# Reshaping a minibinder for an Anaeromyxobacter monooxygenase

The target is a protein from Anaeromyxobacter annotated as an antibiotic biosynthesis monooxygenase. The site is a largely helical surface, bordered by strands, where small nonpolar side chains mingle with charged ones.

Target sequence: MTLLTTPLENDPALQFRIDAFEVPEDARAEFEAAMTRNLELLTSLPGFRGHLVFRKTGGPSRFGLVTLAIWESRAALDAAGVAVRAHYERIGFDRAAALARWQVRSELGGYEVLRPPE

Starting binder, 72 residues: MNKELEKFLEEVVKELGKEYEASEEAQKYLFPYLLEALSEEYKKGKSFKELGKIAKKKFINVLEKAKNDGNV

Folding the sequences together gives this model.
Amino acid sequence: MTLLTTPLENDPALQFRIDAFEVPEDARAEFEAAMTRNLELLTSLPGFRGHLVFRKTGGPSRFGLVTLAIWESRAALDAAGVAVRAHYERIGFDRAAALARWQVRSELGGYEVLRPPE
Amino acid sequence: MNKELEKFLEEVVKELGKEYEASEEAQKYLFPYLLEALSEEYKKGKSFKELGKIAKKKFINVLEKAKNDGNV
Repeated sequence: MTLLTTPLENDPALQFRIDAFEVPEDARAEFEAAMTRNLELLTSLPGFRGHLVFRKTGGPSRFGLVTLAIWESRAALDAAGVAVRAHYERIGFDRAAALARWQVRSELGGYEVLRPPE
Repeated sequence: MNKELEKFLEEVVKELGKEYEASEEAQKYLFPYLLEALSEEYKKGKSFKELGKIAKKKFINVLEKAKNDGNV
């Protein structure tokens, strides 16, 4: 797992991709294997800054797993999306079908740090 | 022959990038994917006109799925 390499508070261009997943127990092994392979691809792409995976420890959220990916800029995030999709098309991996088969529920989003005025 | 196909595809990807507002970085990632796919179709005897249609369809498909996929 690649750790954060950039101070977050000092770079306003950073883009944070935060995805939340509800993964049924019987799909967990396959989902995690796919997640690991995807992380390996992301670490090879320009502008990748780090990735964390969070397991839920409490609260009413339905999402037991949250992933964070950090990109140096919006342009880097957008290009990475194209790179990942092009790769999946080359190898014949239908990610949407896999998530549906596994009955994974997700909420997806991109974020920047909200900075208070000085 | 591969060089002719590569030059054709360079022009096609540049035009599609402008039309669909794909960044130069995105075009760089699409190019090898499209080249591999078009090379297979070229071996099947497809004309450059047919190859252009195939490239456009695949280009658009990747862009649309990338926007909706969220896998980054």

Every structure and outcome here comes from computation, and no affinity has been measured.

In the starting model, the binder's second and third helices lie against the target's Val82 and Ala86 and reach toward its Arg85, Glu89 and Arg90. The binder's tail, a loop running from Asp69 to Val72, meets the target's Arg17, Asn38, Trp71, Tyr88 and Arg95. Each candidate is built on the baseline, the best design so far, and compared with it.

Candidate 1. For the binder carrying valine in place of Glu25, methionine in place of Leu63 and leucine in place of Ala66, predicted association is strongly disfavored. In the baseline, Glu25 only grazes the target's Ala79, while Leu63 and Ala66 rest against its Val82, and Ala66 also meets its Gly81. The candidate cannot be placed reliably on the target. Leucine may be too bulky where a helix approaches a glycine so closely, but any of the three substitutions could be responsible.

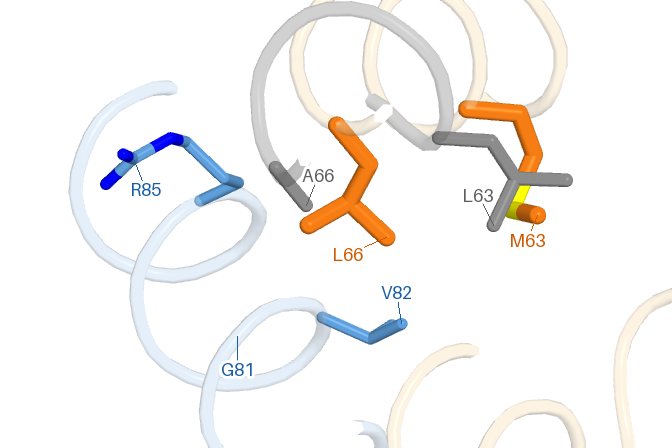
Leucine in place of Ala66 and methionine in place of Leu63 near the target's Gly81, Val82 and Arg85, with old side chains gray, new ones orange and target residues blue. These views use one predicted model apiece and draw its polar contacts as dashes; the text goes by what most predictions agree on, which may be fewer bonds.

Candidate 2. Phenylalanine in place of Tyr33 is predicted to destabilize the complex. The tyrosine, on the second helix, lies against the target's Ala86, Glu89 and Arg90, and without its hydroxyl the binder's position becomes uncertain. A polar tip may suit those charged neighbors better than a bare ring, although the model shows no hydrogen bond from it.

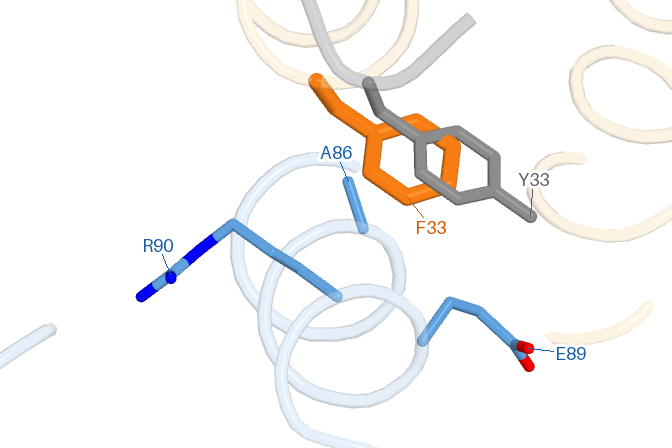
Phenylalanine in place of Tyr33, with the target's Ala86, Glu89 and Arg90.

Candidate 3. With glutamine in place of Asn71, the computed effect on binding is neutral. In the tail, the asparagine hydrogen-bonds to the target's Asn38, Tyr88 and Arg95 and leans on the last two. Glutamine, one carbon longer, gives these up and settles against the target's Arg17, keeping only a backbone hydrogen bond with Asn38. The original network seems replaceable, but the exchange gains nothing and the baseline stays.

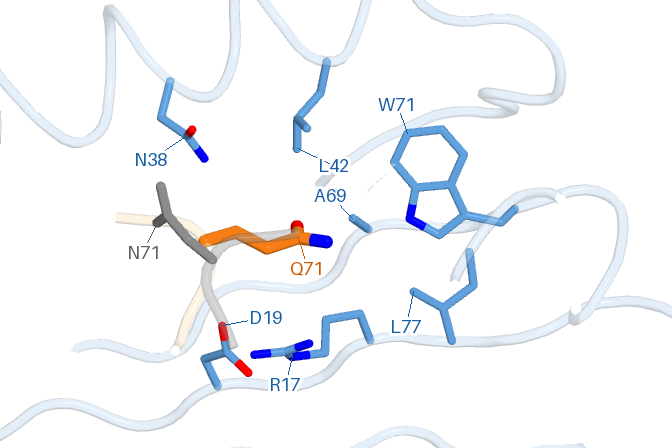
Glutamine in place of Asn71, among target residues including Arg17, Asp19, Asn38 and Leu42.

Candidate 4. Isoleucine in place of Val72 has little effect on predicted binding. Valine, the binder's last residue, nestles among the target's Arg17, Leu77, Ala80 and Gly81, with a backbone hydrogen bond to its Trp71. Isoleucine lands elsewhere, against the target's Phe21, Phe31, Ala34 and Met35, with a backbone hydrogen bond to Arg95, which the binder's Asp69 now also lies against. The tail appears to swap one greasy berth for a comparable one, and the substitution is not kept.

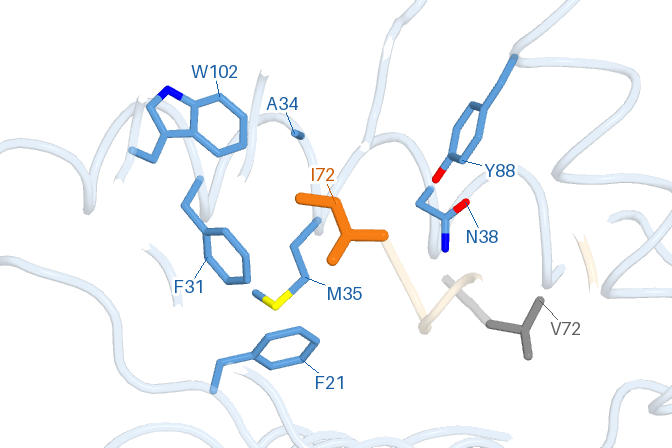
Isoleucine in place of Val72, with the old binder laid onto the new pose, near the target's Phe21, Phe31, Ala34 and Met35.

Candidate 5. If the binder takes arginine in place of Tyr29, alanine in place of Leu30 and glutamine in place of Ala66, binding is expected to weaken sharply. The original residues cover a nonpolar patch on the target: Tyr29 touches Leu45 and Ala83, Leu30 touches Val82, and Ala66 touches Gly81 and Val82. No trustworthy arrangement emerges for the candidate. Shrinking one side chain and bringing in two long polar ones plausibly spoils this patch, though their effects cannot be separated.

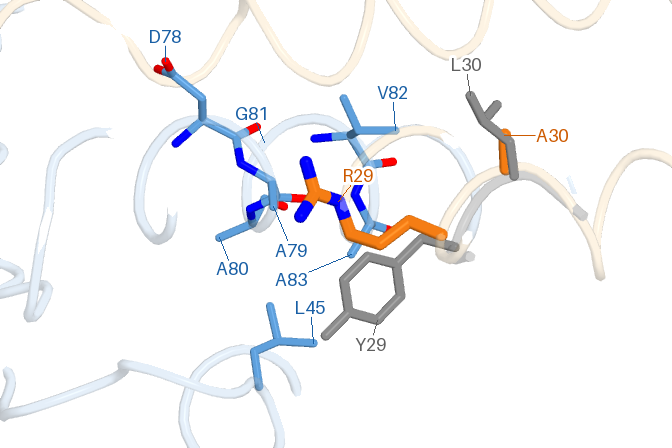
Arginine in place of Tyr29 and alanine in place of Leu30, laid onto the earlier design's pose, near the target's Leu45, Ala79, Val82 and Ala83.

Candidate 6. For the binder carrying glycine in place of Tyr29, predicted association is on par with the baseline. The ring's contact with the target's Leu45 disappears, and glycine merely brushes its Ala83 and Ala86. Meanwhile the binder's Val62 gains a contact with the target's Val82, which may compensate. A large side chain seems dispensable here, but with no gain, tyrosine stays.

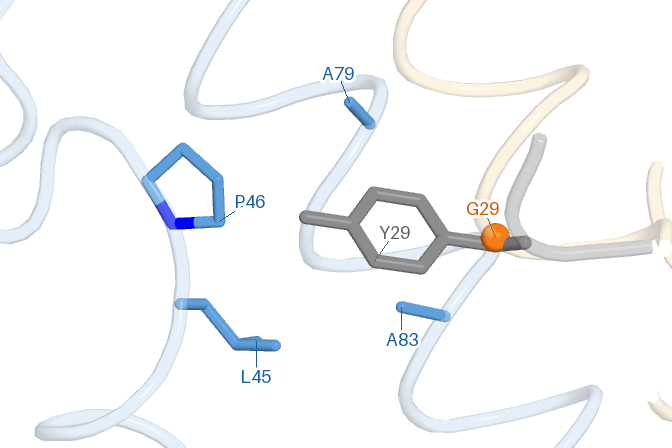
Glycine in place of Tyr29, with the target's Leu45, Pro46, Ala79 and Ala83.

Candidate 7. Arginine in place of Tyr33, proline in place of Glu36 and glutamate in place of Leu63 are together strongly destabilizing in the prediction. The model finds no convincing way to seat this binder, and each substitution is a suspect. Arginine brings positive charge toward the target's Arg90. Proline removes Glu36's salt bridge to that same residue and tends to disrupt helices. Glutamate puts a charge where leucine touched the target's nonpolar Val82.

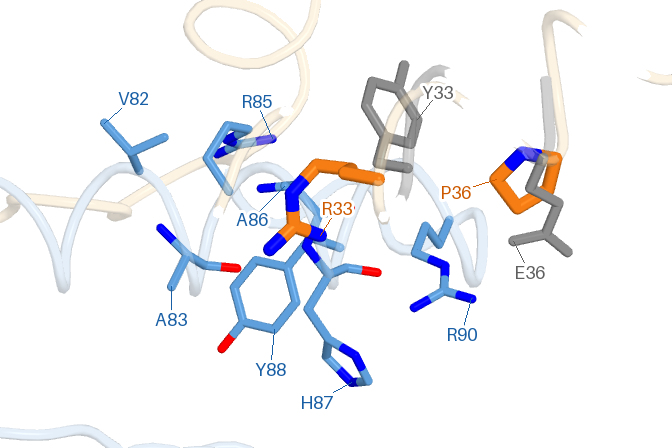
Arginine in place of Tyr33 and proline in place of Glu36, laid onto the earlier design's pose, near the target's Ala86, His87 and Arg90.

Candidate 8. With aspartate in place of Asn71, the computed effect on binding is favorable. Aspartate has nearly the same shape as asparagine but carries a negative charge, and the hydrogen bond to the target's Arg95 becomes a salt bridge. It loses the side-chain bond to the target's Asn38, while keeping the backbone bond there and the hydrogen bond to Tyr88. The binder's Asp69 also draws against Arg95. Charge pairing probably explains the gain, and this becomes the baseline.

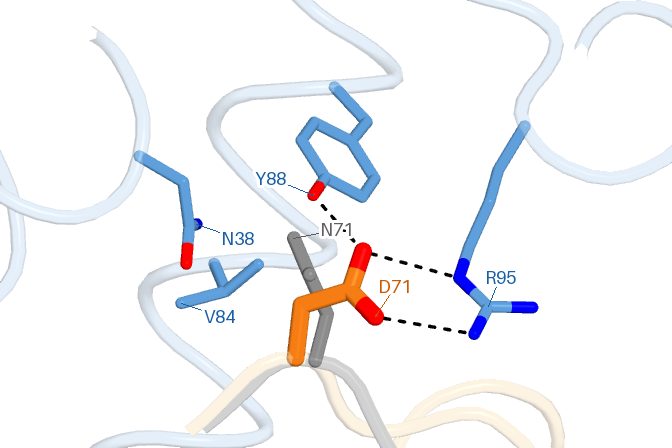
Aspartate in place of Asn71, with the target's Asn38, Val84, Tyr88 and Arg95.

Candidate 9. Tryptophan in place of Leu30 greatly weakens predicted binding. Leucine sits on the second helix against the target's Val82, and with tryptophan the complex has no dependable structure. Several binder side chains gather around that valine, so there may be no room for a rigid double ring.

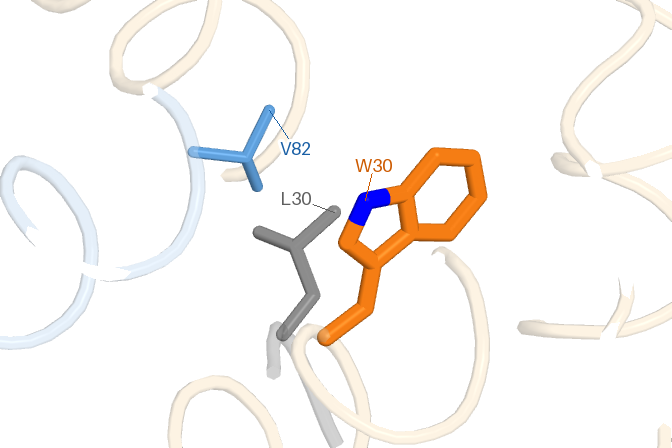
Tryptophan in place of Leu30, laid onto the earlier design's pose, beside the target's Val82.

Candidate 10. If the binder takes valine in place of Gly70, binding is expected to improve. Glycine offers only a backbone hydrogen bond to the target's Arg17. Valine keeps it and adds contacts with the target's Gly81, Val84 and Arg85, apparently filling vacant space and perhaps stiffening the tail. The binder's Val72 now reaches Val84 too, and its Asp71 trades packing against the target's Tyr88 for a backbone hydrogen bond to it. The salt bridge from the binder's Lys65 to the target's Glu89 is lost, seemingly an affordable price. Val70 joins Asp71 in the baseline.

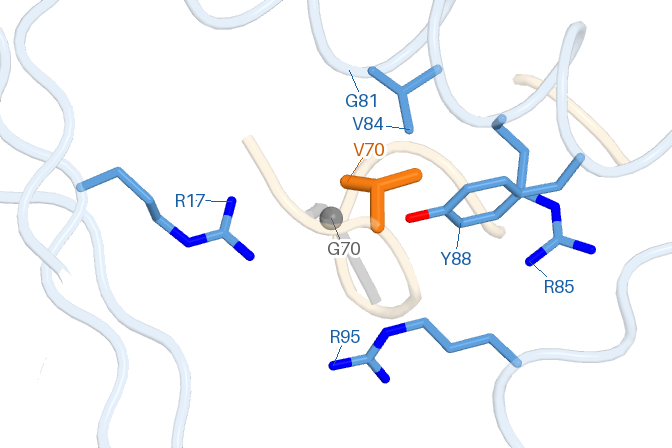
Valine in place of Gly70, near the target's Arg17, Gly81, Val84 and Arg85.

Candidate 11. For the binder carrying isoleucine in place of Val72, now on this baseline, predicted association is strongly disfavored. Valine is surrounded by the target's Arg17, Leu42, Trp71, Leu77, Ala80 and Val84. Isoleucine leaves that pocket and only skims the target's Asp19 and Leu42. The binder's Asp71 also loses both hydrogen bonds to the target's Tyr88, and its Asp69 no longer rests against Arg95. The substitution was neutral in candidate 4, perhaps because the displaced tail found another berth there. Valine stays.

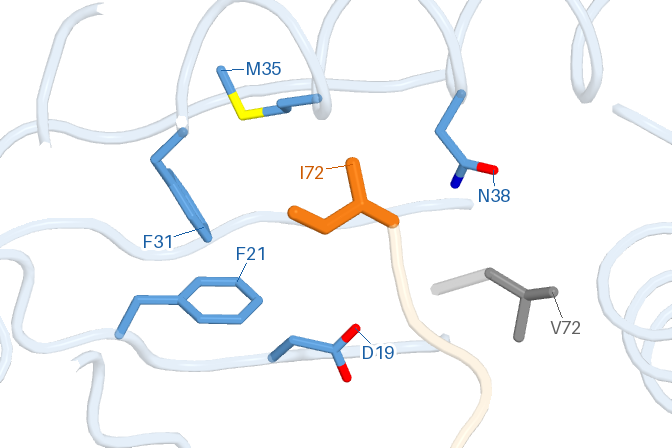
Isoleucine in place of Val72, with the old binder laid onto the new pose, near the target's Asp19, Phe21, Met35 and Asn38.

Candidate 12. Arginine in place of Glu25, alanine in place of Glu36 and arginine in place of Val72 are predicted to destabilize the complex severely. Glu25 has little contact to lose, but alanine cannot maintain the salt bridge to the target's Arg90. At position 72, arginine would bring a long cation into a mostly nonpolar pocket beside the target's Arg17. The binder's placement is too uncertain to show which matters most.

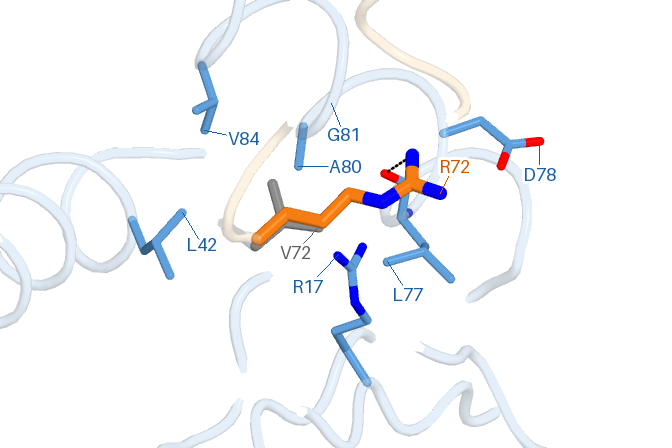
Arginine in place of Val72, near the target's Arg17, Leu42, Leu77 and Val84.

Candidate 13. With valine in place of Ala26, the computed effect on binding is strongly unfavorable. Alanine, on the second helix, touches the target's Val82. Valine keeps that contact and adds the target's Ala79, while the binder's Val62 also reaches Val82. These contacts do not explain the loss. A branched side chain may crowd the spot or suit the helix less well than alanine.

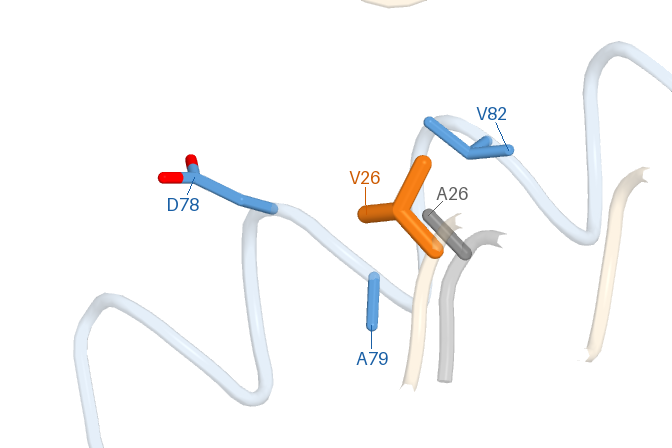
Valine in place of Ala26, with the target's Asp78, Ala79 and Val82.

Candidate 14. Phenylalanine in place of Tyr33, tried on the current baseline, weakens predicted binding. Tyrosine lies against the target's Glu89 and Arg90, and phenylalanine touches both and Ala86 besides. Again the contacts offer no explanation, but the agreement with candidate 2 suggests that the hydroxyl is useful in these charged surroundings.

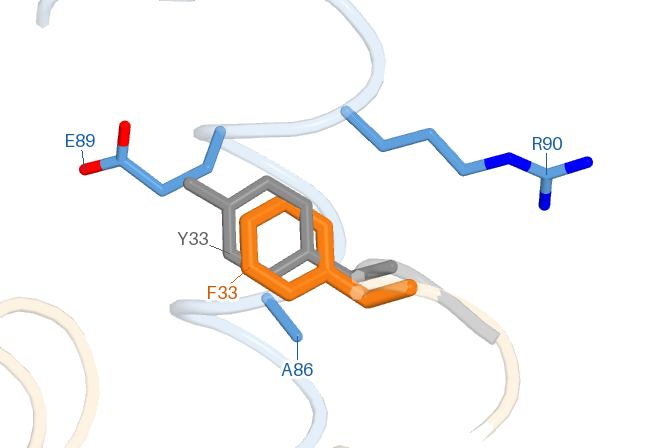
Phenylalanine in place of Tyr33, beside the target's Ala86, Glu89 and Arg90.

Candidate 15. If the binder takes isoleucine in place of Tyr29, serine in place of Ala66 and isoleucine in place of Val72, binding is expected to improve. Ile29 gives up the target's Leu45, keeps its Ala79 and Ala83, and adds its Val82. Ser66 remains small and retains alanine's contacts with the target's Gly81 and Val82. This time Ile72 stays in the pocket, touching the target's Arg17, Leu42, Leu77, Ala80, Gly81 and Val84 and keeping the backbone hydrogen bond to Trp71. Since isoleucine alone fared badly in candidate 11, its companions may adjust the binder's seating enough to admit it. No single substitution can claim the gain, and all three enter the baseline.

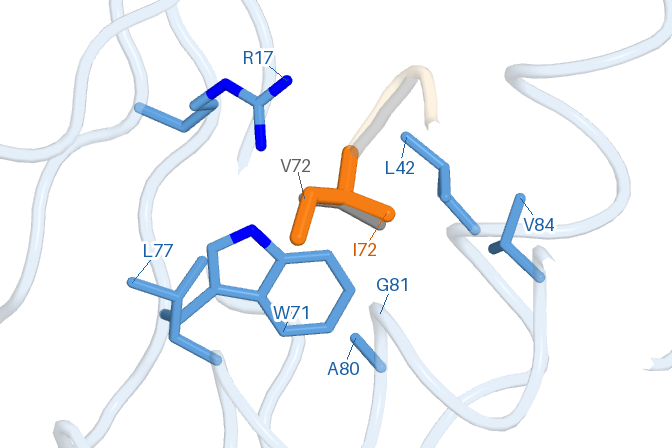
Isoleucine in place of Val72, among the target's Arg17, Leu42, Trp71, Leu77 and Val84.

Candidate 16. For the binder carrying phenylalanine in place of Tyr33, arginine in place of Glu36 and glutamate in place of Asp69, predicted association is strongly disfavored. Phe33 keeps tyrosine's contacts with the target's Ala86 and Glu89 and adds Arg90, but this substitution has twice been costly alone. Arg36 replaces the salt bridge to the target's Arg90 with two neighboring positive charges. Glu69 still pairs with the target's Arg85 but loses aspartate's hold on Arg95. All three could contribute.

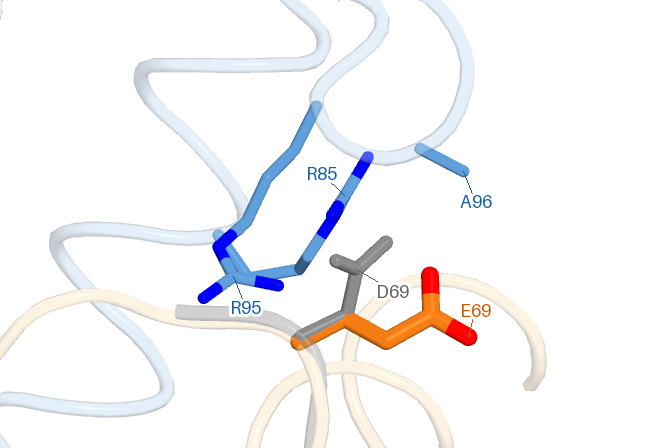
Glutamate in place of Asp69, with the target's Arg85, Arg95 and Ala96.

The best design overall is candidate 15, which carries Ile29, Ser66, Val70, Asp71 and Ile72. Its interface is modelled with confidence, and its predicted binding is far better than that of the starting binder.

Final sequence: MNKELEKFLEEVVKELGKEYEASEEAQKILFPYLLEALSEEYKKGKSFKELGKIAKKKFINVLEKSKNDVDI

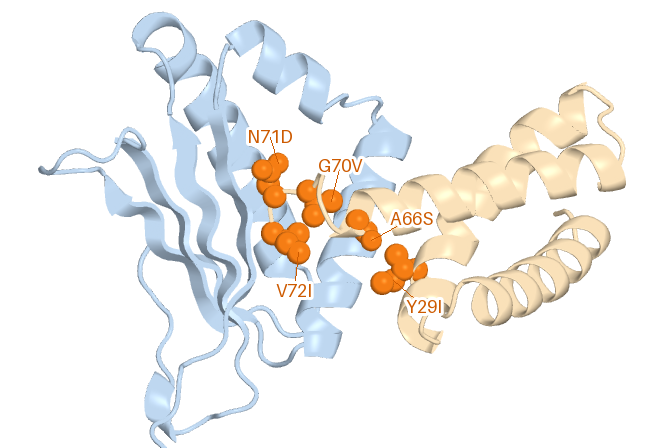
The whole final complex, with the target pale blue, the binder pale orange and the side chains that differ from the start as orange spheres.

For this target, the predictions favor a closely fitted tail that combines negative charge with nonpolar packing. Aspartates at binder positions 69 and 71 pair with the target's Arg95, and Asp69 also engages Arg85. Valine at 70 fills the space by the target's Gly81 and Val84. Position 72 suits a branched nonpolar side chain in the pocket by the target's Leu42 and Leu77, with isoleucine favored only alongside the substitutions at 29 and 66.

Around the target's Val82, the predictions favor modest side chains on the binder's helices: alanine at 26, leucine at 30, and alanine or serine at 66. Position 29 is more forgiving and needs no aromatic ring. Toward the target's Glu89 and Arg90, they favor tyrosine at 33 and, on evidence from combined substitutions only, glutamate at 36.

The clearest things to avoid are extra bulk at binder positions 26 and 30 and loss of the hydroxyl at 33. Positive charges facing the target's arginines and long side chains at 66 also look risky, though neither was tested alone.